# Nanobody variants against a DNA ligase BRCT domain

The target was the BRCT domain of DNA ligase from Flavobacterium psychrophilum. The site covered two helical stretches and nearby loops, mixing hydrophobic and charged side chains.

Target sequence: VVSNKLLGKIFVVSGVFEIYSRDELKKAIEDNGGKVGSSISAKTNYVIAGQNMGPAKLEKANQLKVSIISESDFSALLTS

Starting nanobody: QVQLQESGGGLVQAGGSLRLSCAASGFTFSTANMGWYRQAPGKEREFVAAIGSGGTTLYADSVKGRFTISRDNAKNTVYLQMNSLKPEDTAVYYCAAMALVRGKLKGYWGQGTQVTVSS

Predicted starting complex, target first:
């Protein structure tokens, strides 16, 4: 582990991305102390949303008040 | 030791152009994803543009069609060509990298370069 910047944070990666592959995003999460979840839950801290994230997942994130961030937002989160 | 060094900022009149450069060292540049962010006084840092190691680009809606990101892997440098500048483009511009260092992906910022667009 290079960094603990994301320690205690649970992410869901949803959709397709322009810059990053899904595997790169998951690796970056795990390399920095975070965890990748398979589905959006009340324990999820962030959804990293790409293109084609379905409306059901968007609605679930909104209902559970889970933060929705872009691939560029995620990048900024790691660099601070 | 990772270093990102921005240059090319300055004062320019609205409608003008500037080209920013970011020289990188301390990581394998050709496999890194690079980007530009900006921060105006009293505002949050916002995304401007990104370029992947494979050359795919992404732009914020506010700059699309006016700004162009590019990279030169031989010079370990990423560029931001800024055309048709507006006063609202005034900000400190930061180079960013998502890079492998000792097998782990980590994010890095540069120190920033000031761009001021006068009306």
């Amino acid at each position: 582990v290079v960094s603990n910047k994301l320690l205690g944070k649970i992410f869901v990666v949803s959709g397709v991305f322009e810059i990053y592959s899904r595997d790169e995003l998951k690796k970056a999460i795990e390399d920095n102390g975070g965890k990748v979840g398979s589905s959006i839950s009340a324990k999820t801290n962030y959804v990293i949303a790409g293109q084609n994230m379905g409306p059901a997942k968007l609605e679930k994130a909104n209902q559970l008040k889970v933060s929705i961030i872009s691939e560029s937002d995620f990048s900024a989160l790691l660099t601070s | 030791q990772v270093q990102l060094q921005e240059s090319g900022g300055g004062l320019v009149q609205a409608g003008g152009s500037l080209r920013l450069s970011c020289a990188a060292s301390g990581f394998t540049f050709s496999t890194a994803n690079m980007g530009w962010y900006r921060q105006a006084p009293g505002k949050e840092r916002e995304f401007v543009a990104a370029i992947g190691s494979g050359g795919t680009t992404l732009y914020a809606d506010s700059v699309k069609g006016r700004f162009t990101i590019s990279r030169d892997n031989a010079k370990n440098t990423v560029y931001l060509q800024m055309n048709s500048l507006k006063p609202e483009d005034t900000a400190v511009y930061y180079c960013a990298a998502m890079a492998l260092v000792r097998g782990k992906l980590k994010g890095y910022w540069g120190q920033g370069t000031q761009v001021t667009v006068s009306s």

None of these binders was made or assayed; all structures and outcomes were computed. Numbering is sequential along each chain and follows no antibody scheme. Residues belong to the binder unless marked as the target's.

## 1. p.Thr56Val + p.Met98Leu + p.Leu105Lys

Relative to the start, this mutant was predicted to disfavor complex formation. Thr56 had rested on target Glu18, Met98 on target Tyr20, Ser75 and Leu78, and Leu105 on target Glu24, Lys27 and Ala28. Putting a charge in place of that leucine may have hurt, but no reliable pose emerged and no edit was isolated.

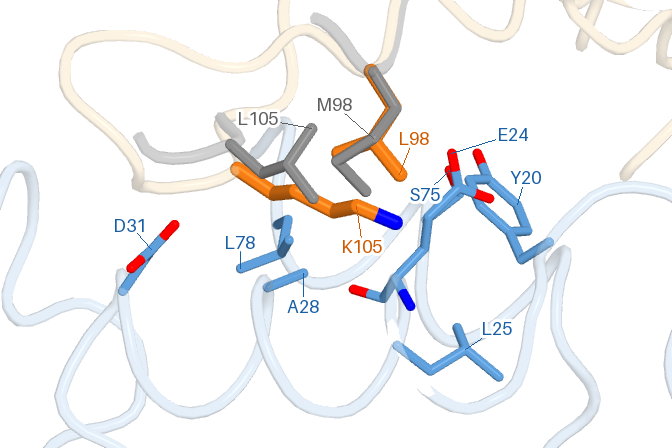
p.Leu105Lys + p.Met98Leu overlaid on the earlier pose, with old side chains gray, new ones orange, and target residues, including Tyr20 and Ala28, blue. The close-ups each come from a single predicted structure, whose polar contacts are dashed; the text follows the consensus of the predictions, so the two can differ.

## 2. p.Met98Leu + p.Gly107Tyr + p.Tyr108Asn

This mutant showed a loss in predicted affinity. Besides changing Met98, it replaced two CDR3 residues that had only grazed target Thr79. Tyrosine may have been too bulky for the glycine's place, though the mutant's pose was too uncertain to tell.

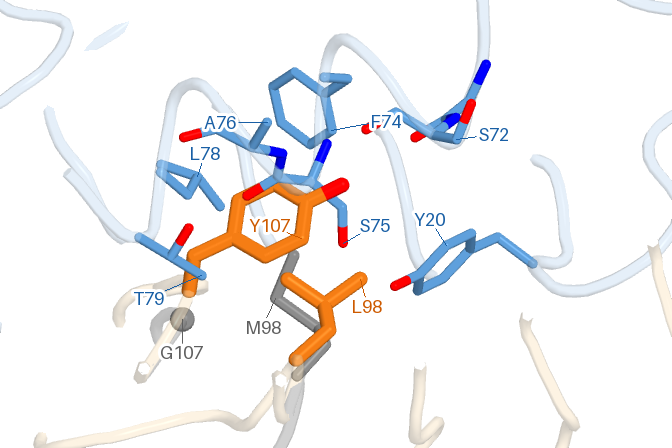
p.Met98Leu + p.Gly107Tyr on the earlier pose, near target Tyr20, Leu78 and Thr79.

## 3. p.Asn33Thr

For p.Asn33Thr, predicted binding was lower. In CDR1, Asn33 had lain against target Ile19 and Tyr20. Threonine is shorter and branched, but without a dependable pose, the contacts could not explain the loss.

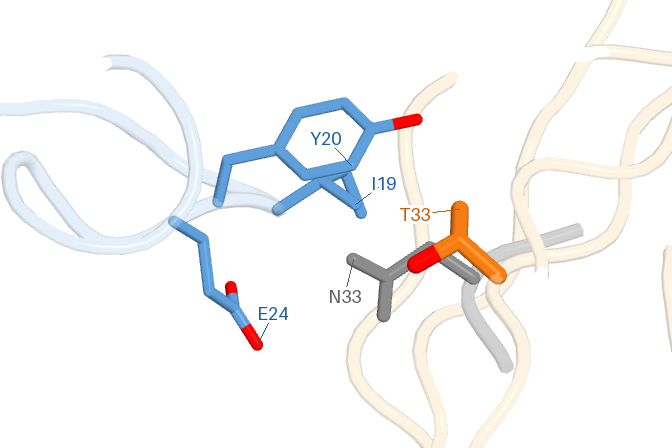
p.Asn33Thr beside target Ile19, Tyr20 and Glu24.

## 4. p.Thr56Ser + p.Leu100Gln + p.Gly107Leu

Against the running best, these edits seemed to disfavor the modelled complex. Serine removed a methyl group near target Glu18, glutamine replaced a leucine that had brushed target Lys27, and Leu107 added bulk near target Leu78 and Thr79. The new contacts were unresolved.

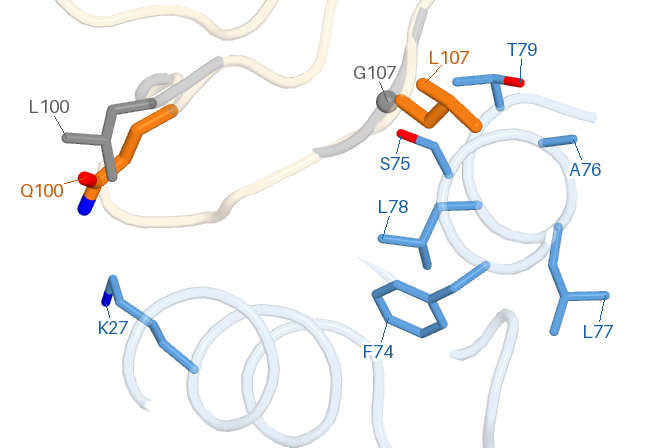
p.Gly107Leu + p.Leu100Gln on the earlier pose, near target Lys27, Leu78 and Thr79.

## 5. p.Gly107Leu

Alone, p.Gly107Leu gave a loss in computed affinity. Gly107 had skimmed target Leu78 and Thr79, and the mutant could not be placed reliably. Perhaps there was little room for a side chain, or the loop needed glycine's backbone freedom.

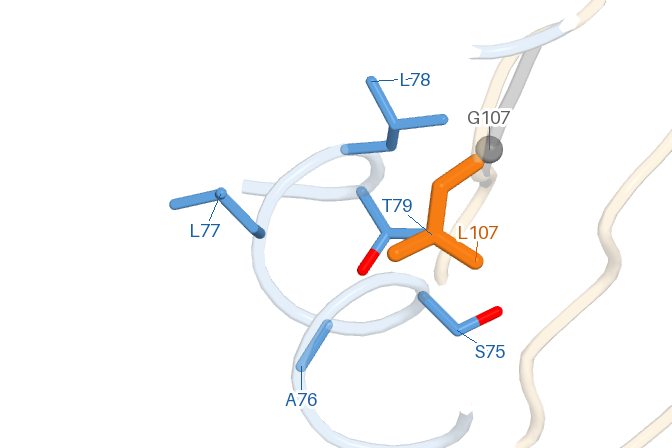
p.Gly107Leu on the earlier pose, near target Ser75, Leu78 and Thr79.

## 6. p.Asn33Asp + p.Ile51Thr + p.Leu58Tyr

For this mutant, expected binding was lower. All three positions had bordered target Ile19, with Leu58 also meeting target Glu18 and Glu71. An added negative charge may have suited this acidic neighborhood poorly, but there was no trustworthy pose to check.

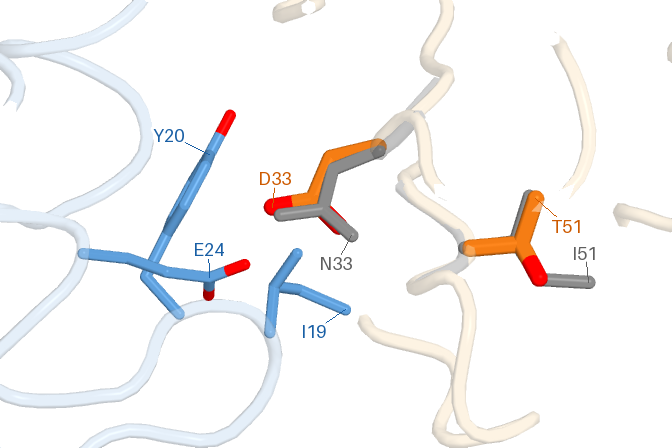
p.Asn33Asp + p.Ile51Thr on the earlier pose, near target Ile19, Tyr20 and Glu24.

## 7. p.Asn33Thr + p.Ile51Tyr + p.Thr56Arg

Together, these edits were predicted to favor complex formation, and all three were carried forward. In CDR2, Arg56 formed a salt bridge with target Glu18, where threonine had merely packed. Thr33 kept the contacts with target Ile19 and Tyr20, Tyr51 made no lasting contact, and Leu58 lost target Glu71. Charge pairing was a plausible source of the gain, though this mutant could not separate the edits.

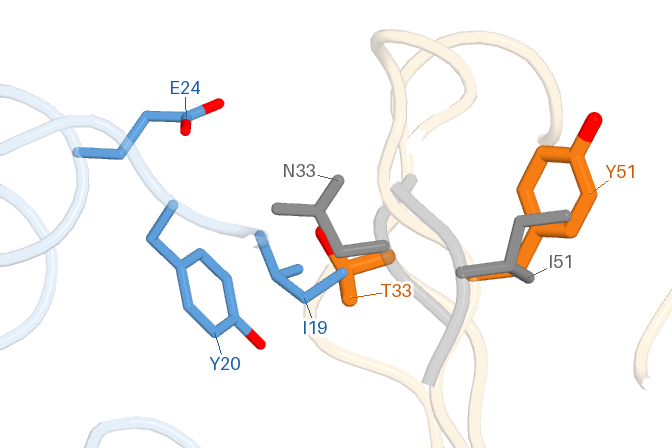
p.Asn33Thr + p.Ile51Tyr with target Ile19, Tyr20 and Glu24.

## 8. p.Arg56Thr

The reversion p.Arg56Thr brought a large loss in predicted affinity. It removed the positive partner of target Glu18 and left no convincing pose. This isolated Arg56 as important in this background, probably for its charge and reach.

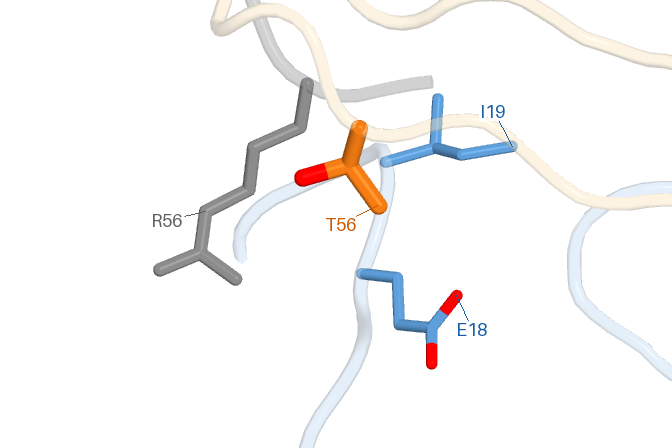
p.Arg56Thr beside target Glu18 and Ile19.

## 9. p.Leu105Ile + p.Gly107Asn + p.Tyr108Phe

For this mutant, computed binding was much lower. Leu105 had leaned on target Glu24, Lys27 and Ala28 while its backbone hydrogen-bonded to target Asp31 and Asn32. Isoleucine's branching might have disturbed that fit, but losing Gly107 was also suspect, and no firm pose settled the matter.

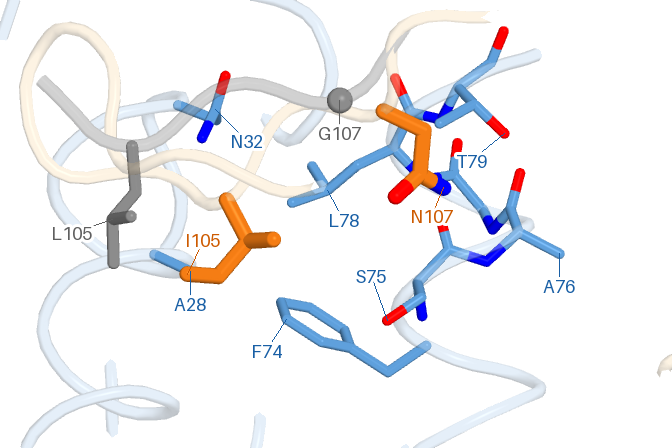
p.Leu105Ile + p.Gly107Asn on the earlier pose, near target Ala28, Asn32 and Leu78.

## 10. p.Lys106Leu

Relative to the running best, p.Lys106Leu was predicted to strongly favor complex formation, and it was kept. Lys106 had made only glancing contact with target Ser3 and Asn32, whereas leucine settled against target Val1. A nonpolar side chain presumably suited this spot better than a charge with no partner.

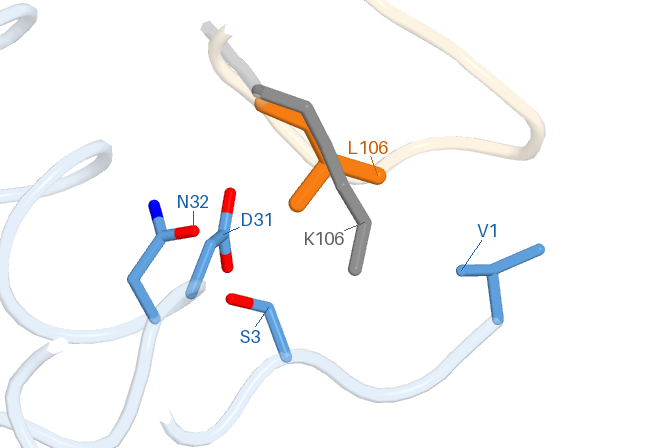
p.Lys106Leu with target Val1, Ser3 and Asn32.

## 11. p.Thr33Phe

Mutant p.Thr33Phe showed a large loss in modelled affinity. The ring retained target Ile19 and Tyr20 and reached target Glu24, while Arg56 gained packing with target Glu18 and Ala96 with target Thr79. These added contacts did not explain the loss, though crowding was possible.

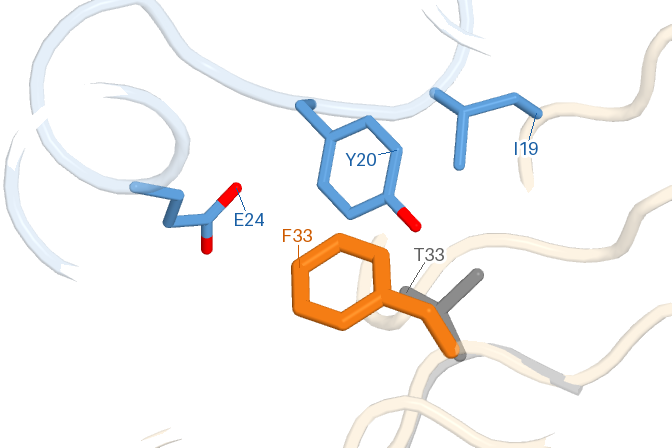
p.Thr33Phe beside target Ile19, Tyr20 and Glu24.

## 12. p.Gly52Gln + p.Thr57Val + p.Ala96Val

For these edits, predicted binding was far lower. Gly52 and Thr57 had scarcely reached target Ile19, and Ala96 had just grazed target Thr79. Extra bulk at 52 or 96 may have interfered, but the pose was uncertain and the cause stayed open.

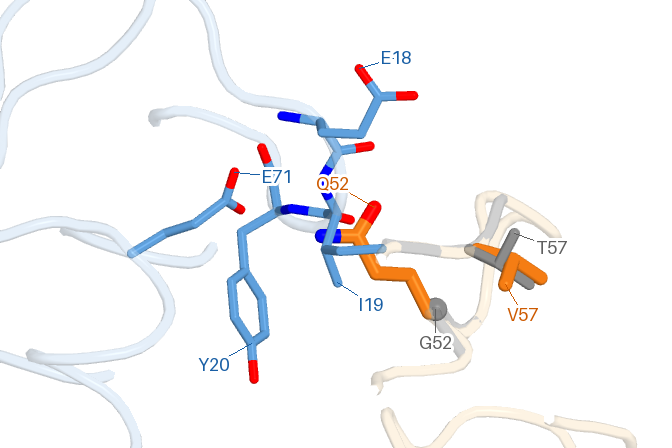
p.Gly52Gln + p.Thr57Val on the earlier pose, near target Glu18, Ile19 and Tyr20.

## 13. p.Arg56Ile + p.Met98Leu + p.Leu105Phe

This combination seemed to strongly disfavor the modelled complex. Arg56, which in the running best hydrogen-bonded to the backbone of target Glu18, gave way to a side chain that could only pack. Leu98 kept target Tyr20 and Leu78 but lost target Ala28 and Ser75, while Phe105 preserved leucine's contacts. The changes at 56 and 98 were plausible causes, and a new salt bridge from Lys104 to target Asp31 did not compensate.

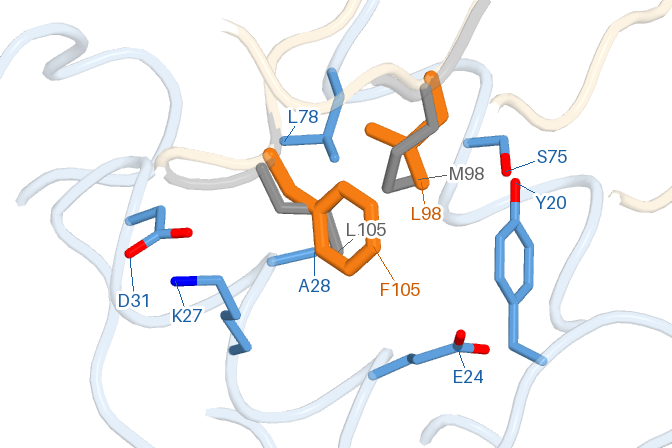
p.Leu105Phe + p.Met98Leu with target Tyr20, Lys27, Ala28 and Leu78.

## 14. p.Leu106Asn

Mutant p.Leu106Asn gave a large loss in expected affinity. Asparagine gave up target Val1 and only brushed target Ser3, Asn32 and Leu78. Since it is close to leucine in size, the result pointed to hydrophobicity as the useful property here.

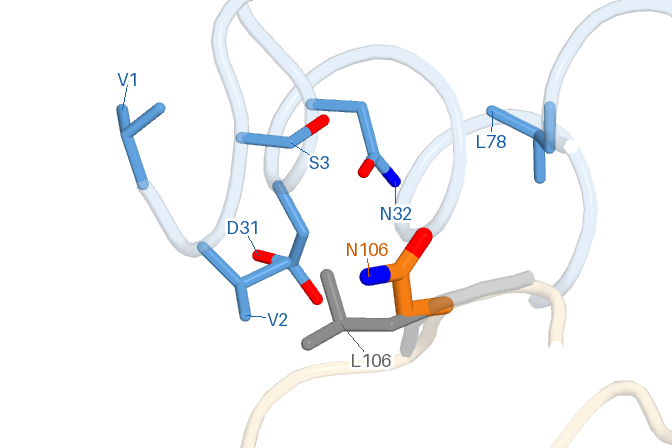
p.Leu106Asn with target Val1, Ser3, Asn32 and Leu78.

## 15. p.Met98Phe

For p.Met98Phe, computed binding was lower. Methionine had spanned target Tyr20, Ala28, Ser75 and Leu78, and phenylalanine kept only the last. A flexible chain probably followed this surface better than a rigid ring could.

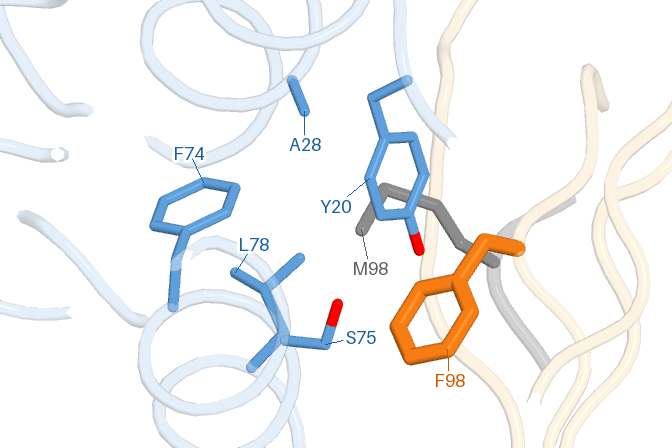
p.Met98Phe among target Tyr20, Ala28, Ser75 and Leu78.

## 16. p.Thr33Trp

Relative to the running best, p.Thr33Trp was predicted to strongly disfavor complex formation. Tryptophan kept target Ile19 and Tyr20 and added target Ser75. Elsewhere, Ser53 gained a hydrogen bond to target Glu24 and Lys104 a salt bridge to target Asp31, but Leu106 left target Val1. As with phenylalanine, a large ring at 33 may have shifted how the binder sat.

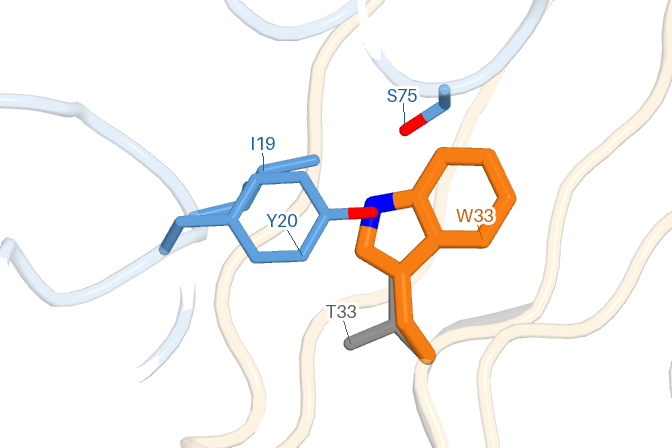
p.Thr33Trp beside target Ile19, Tyr20 and Ser75.

## 17. p.Leu58Met

Mutant p.Leu58Met showed essentially no change in predicted affinity and was not kept. Methionine held target Glu18 and Ile19 and added target Glu71, while Ser53 gained a hydrogen bond to target Glu24. Leu106 lost target Val1, so either the changes offset each other or that contact was only part of Leu106's value.

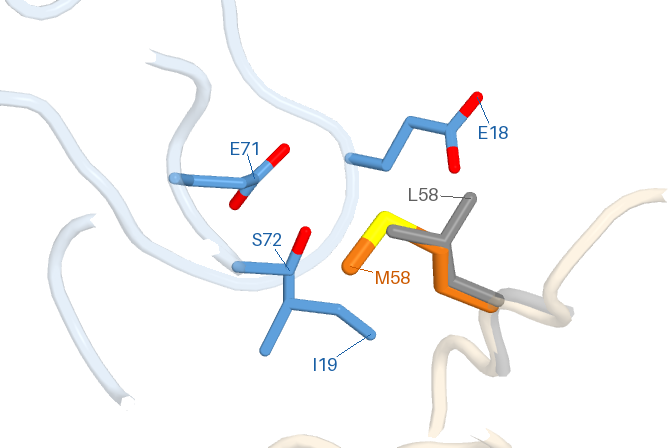
p.Leu58Met with target Glu18, Ile19 and Glu71.

## 18. p.Gly52Asn

For p.Gly52Asn, predicted binding was higher, and the edit was kept. Glycine had hardly touched target Ile19, whereas asparagine packed against it and hydrogen-bonded to its backbone. Arg102 also gained contact with target Val1. The short amide probably had a suitable reach for the target's main chain.

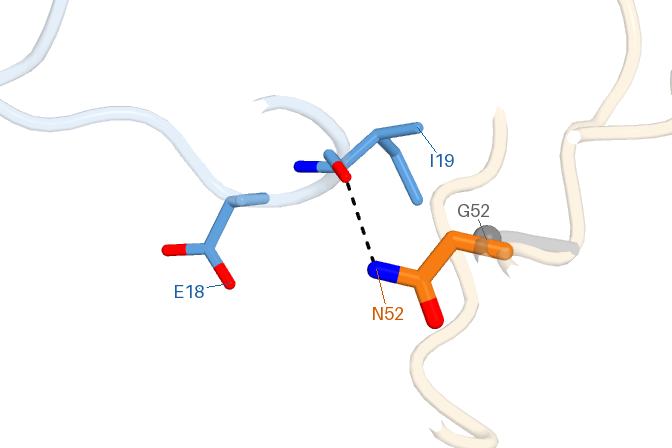
p.Gly52Asn beside target Glu18 and Ile19.

## The best design and what the target wants

The overall best carried p.Asn33Thr + p.Ile51Tyr + p.Gly52Asn + p.Thr56Arg + p.Lys106Leu. It had a confidently modelled interface and was predicted to bind far better than the start.

Final sequence: QVQLQESGGGLVQAGGSLRLSCAASGFTFSTATMGWYRQAPGKEREFVAAYNSGGRTLYADSVKGRFTISRDNAKNTVYLQMNSLKPEDTAVYYCAAMALVRGKLLGYWGQGTQVTVSS

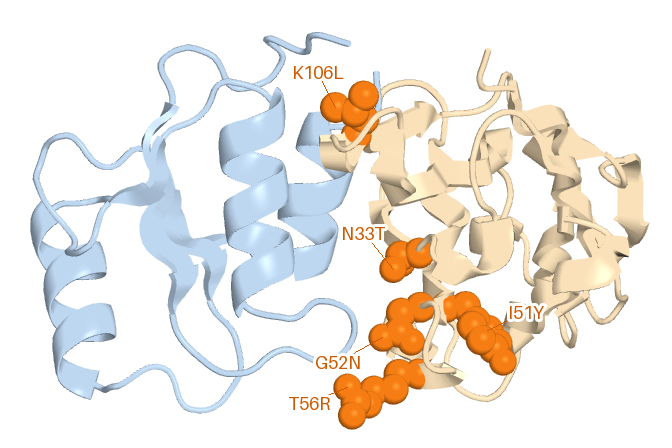
The whole final complex, with the target pale blue, the binder pale orange and side chains that differ from the start as orange spheres.

Around target Glu18, Ile19 and Tyr20, the predictions favored a compact residue at binder position 33, a hydrogen-bonding asparagine at 52, arginine at 56, and leucine or methionine at 58. Arg56's contacts varied between models and were absent from the final one, so its salt bridge remained a tentative explanation. Neither Thr33 nor Tyr51 was shown to help alone.

In CDR3, the predictions favored flexible methionine at 98, hydrophobic leucine at 106 and glycine at 107, whose backbone hydrogen-bonded to target Lys5 in the final model. Leu105 lay along the target helix bearing Glu24, Lys27 and Ala28, although it was only ever replaced alongside other edits. Framework residues Tyr37, Arg45, Phe47 and Trp109, never varied, covered target Ser72, Ala76, Thr79 and Ser80.

The predictions argued against aromatic rings at 33 and 98, threonine in place of Arg56, lysine or asparagine at 106, and added bulk at 107.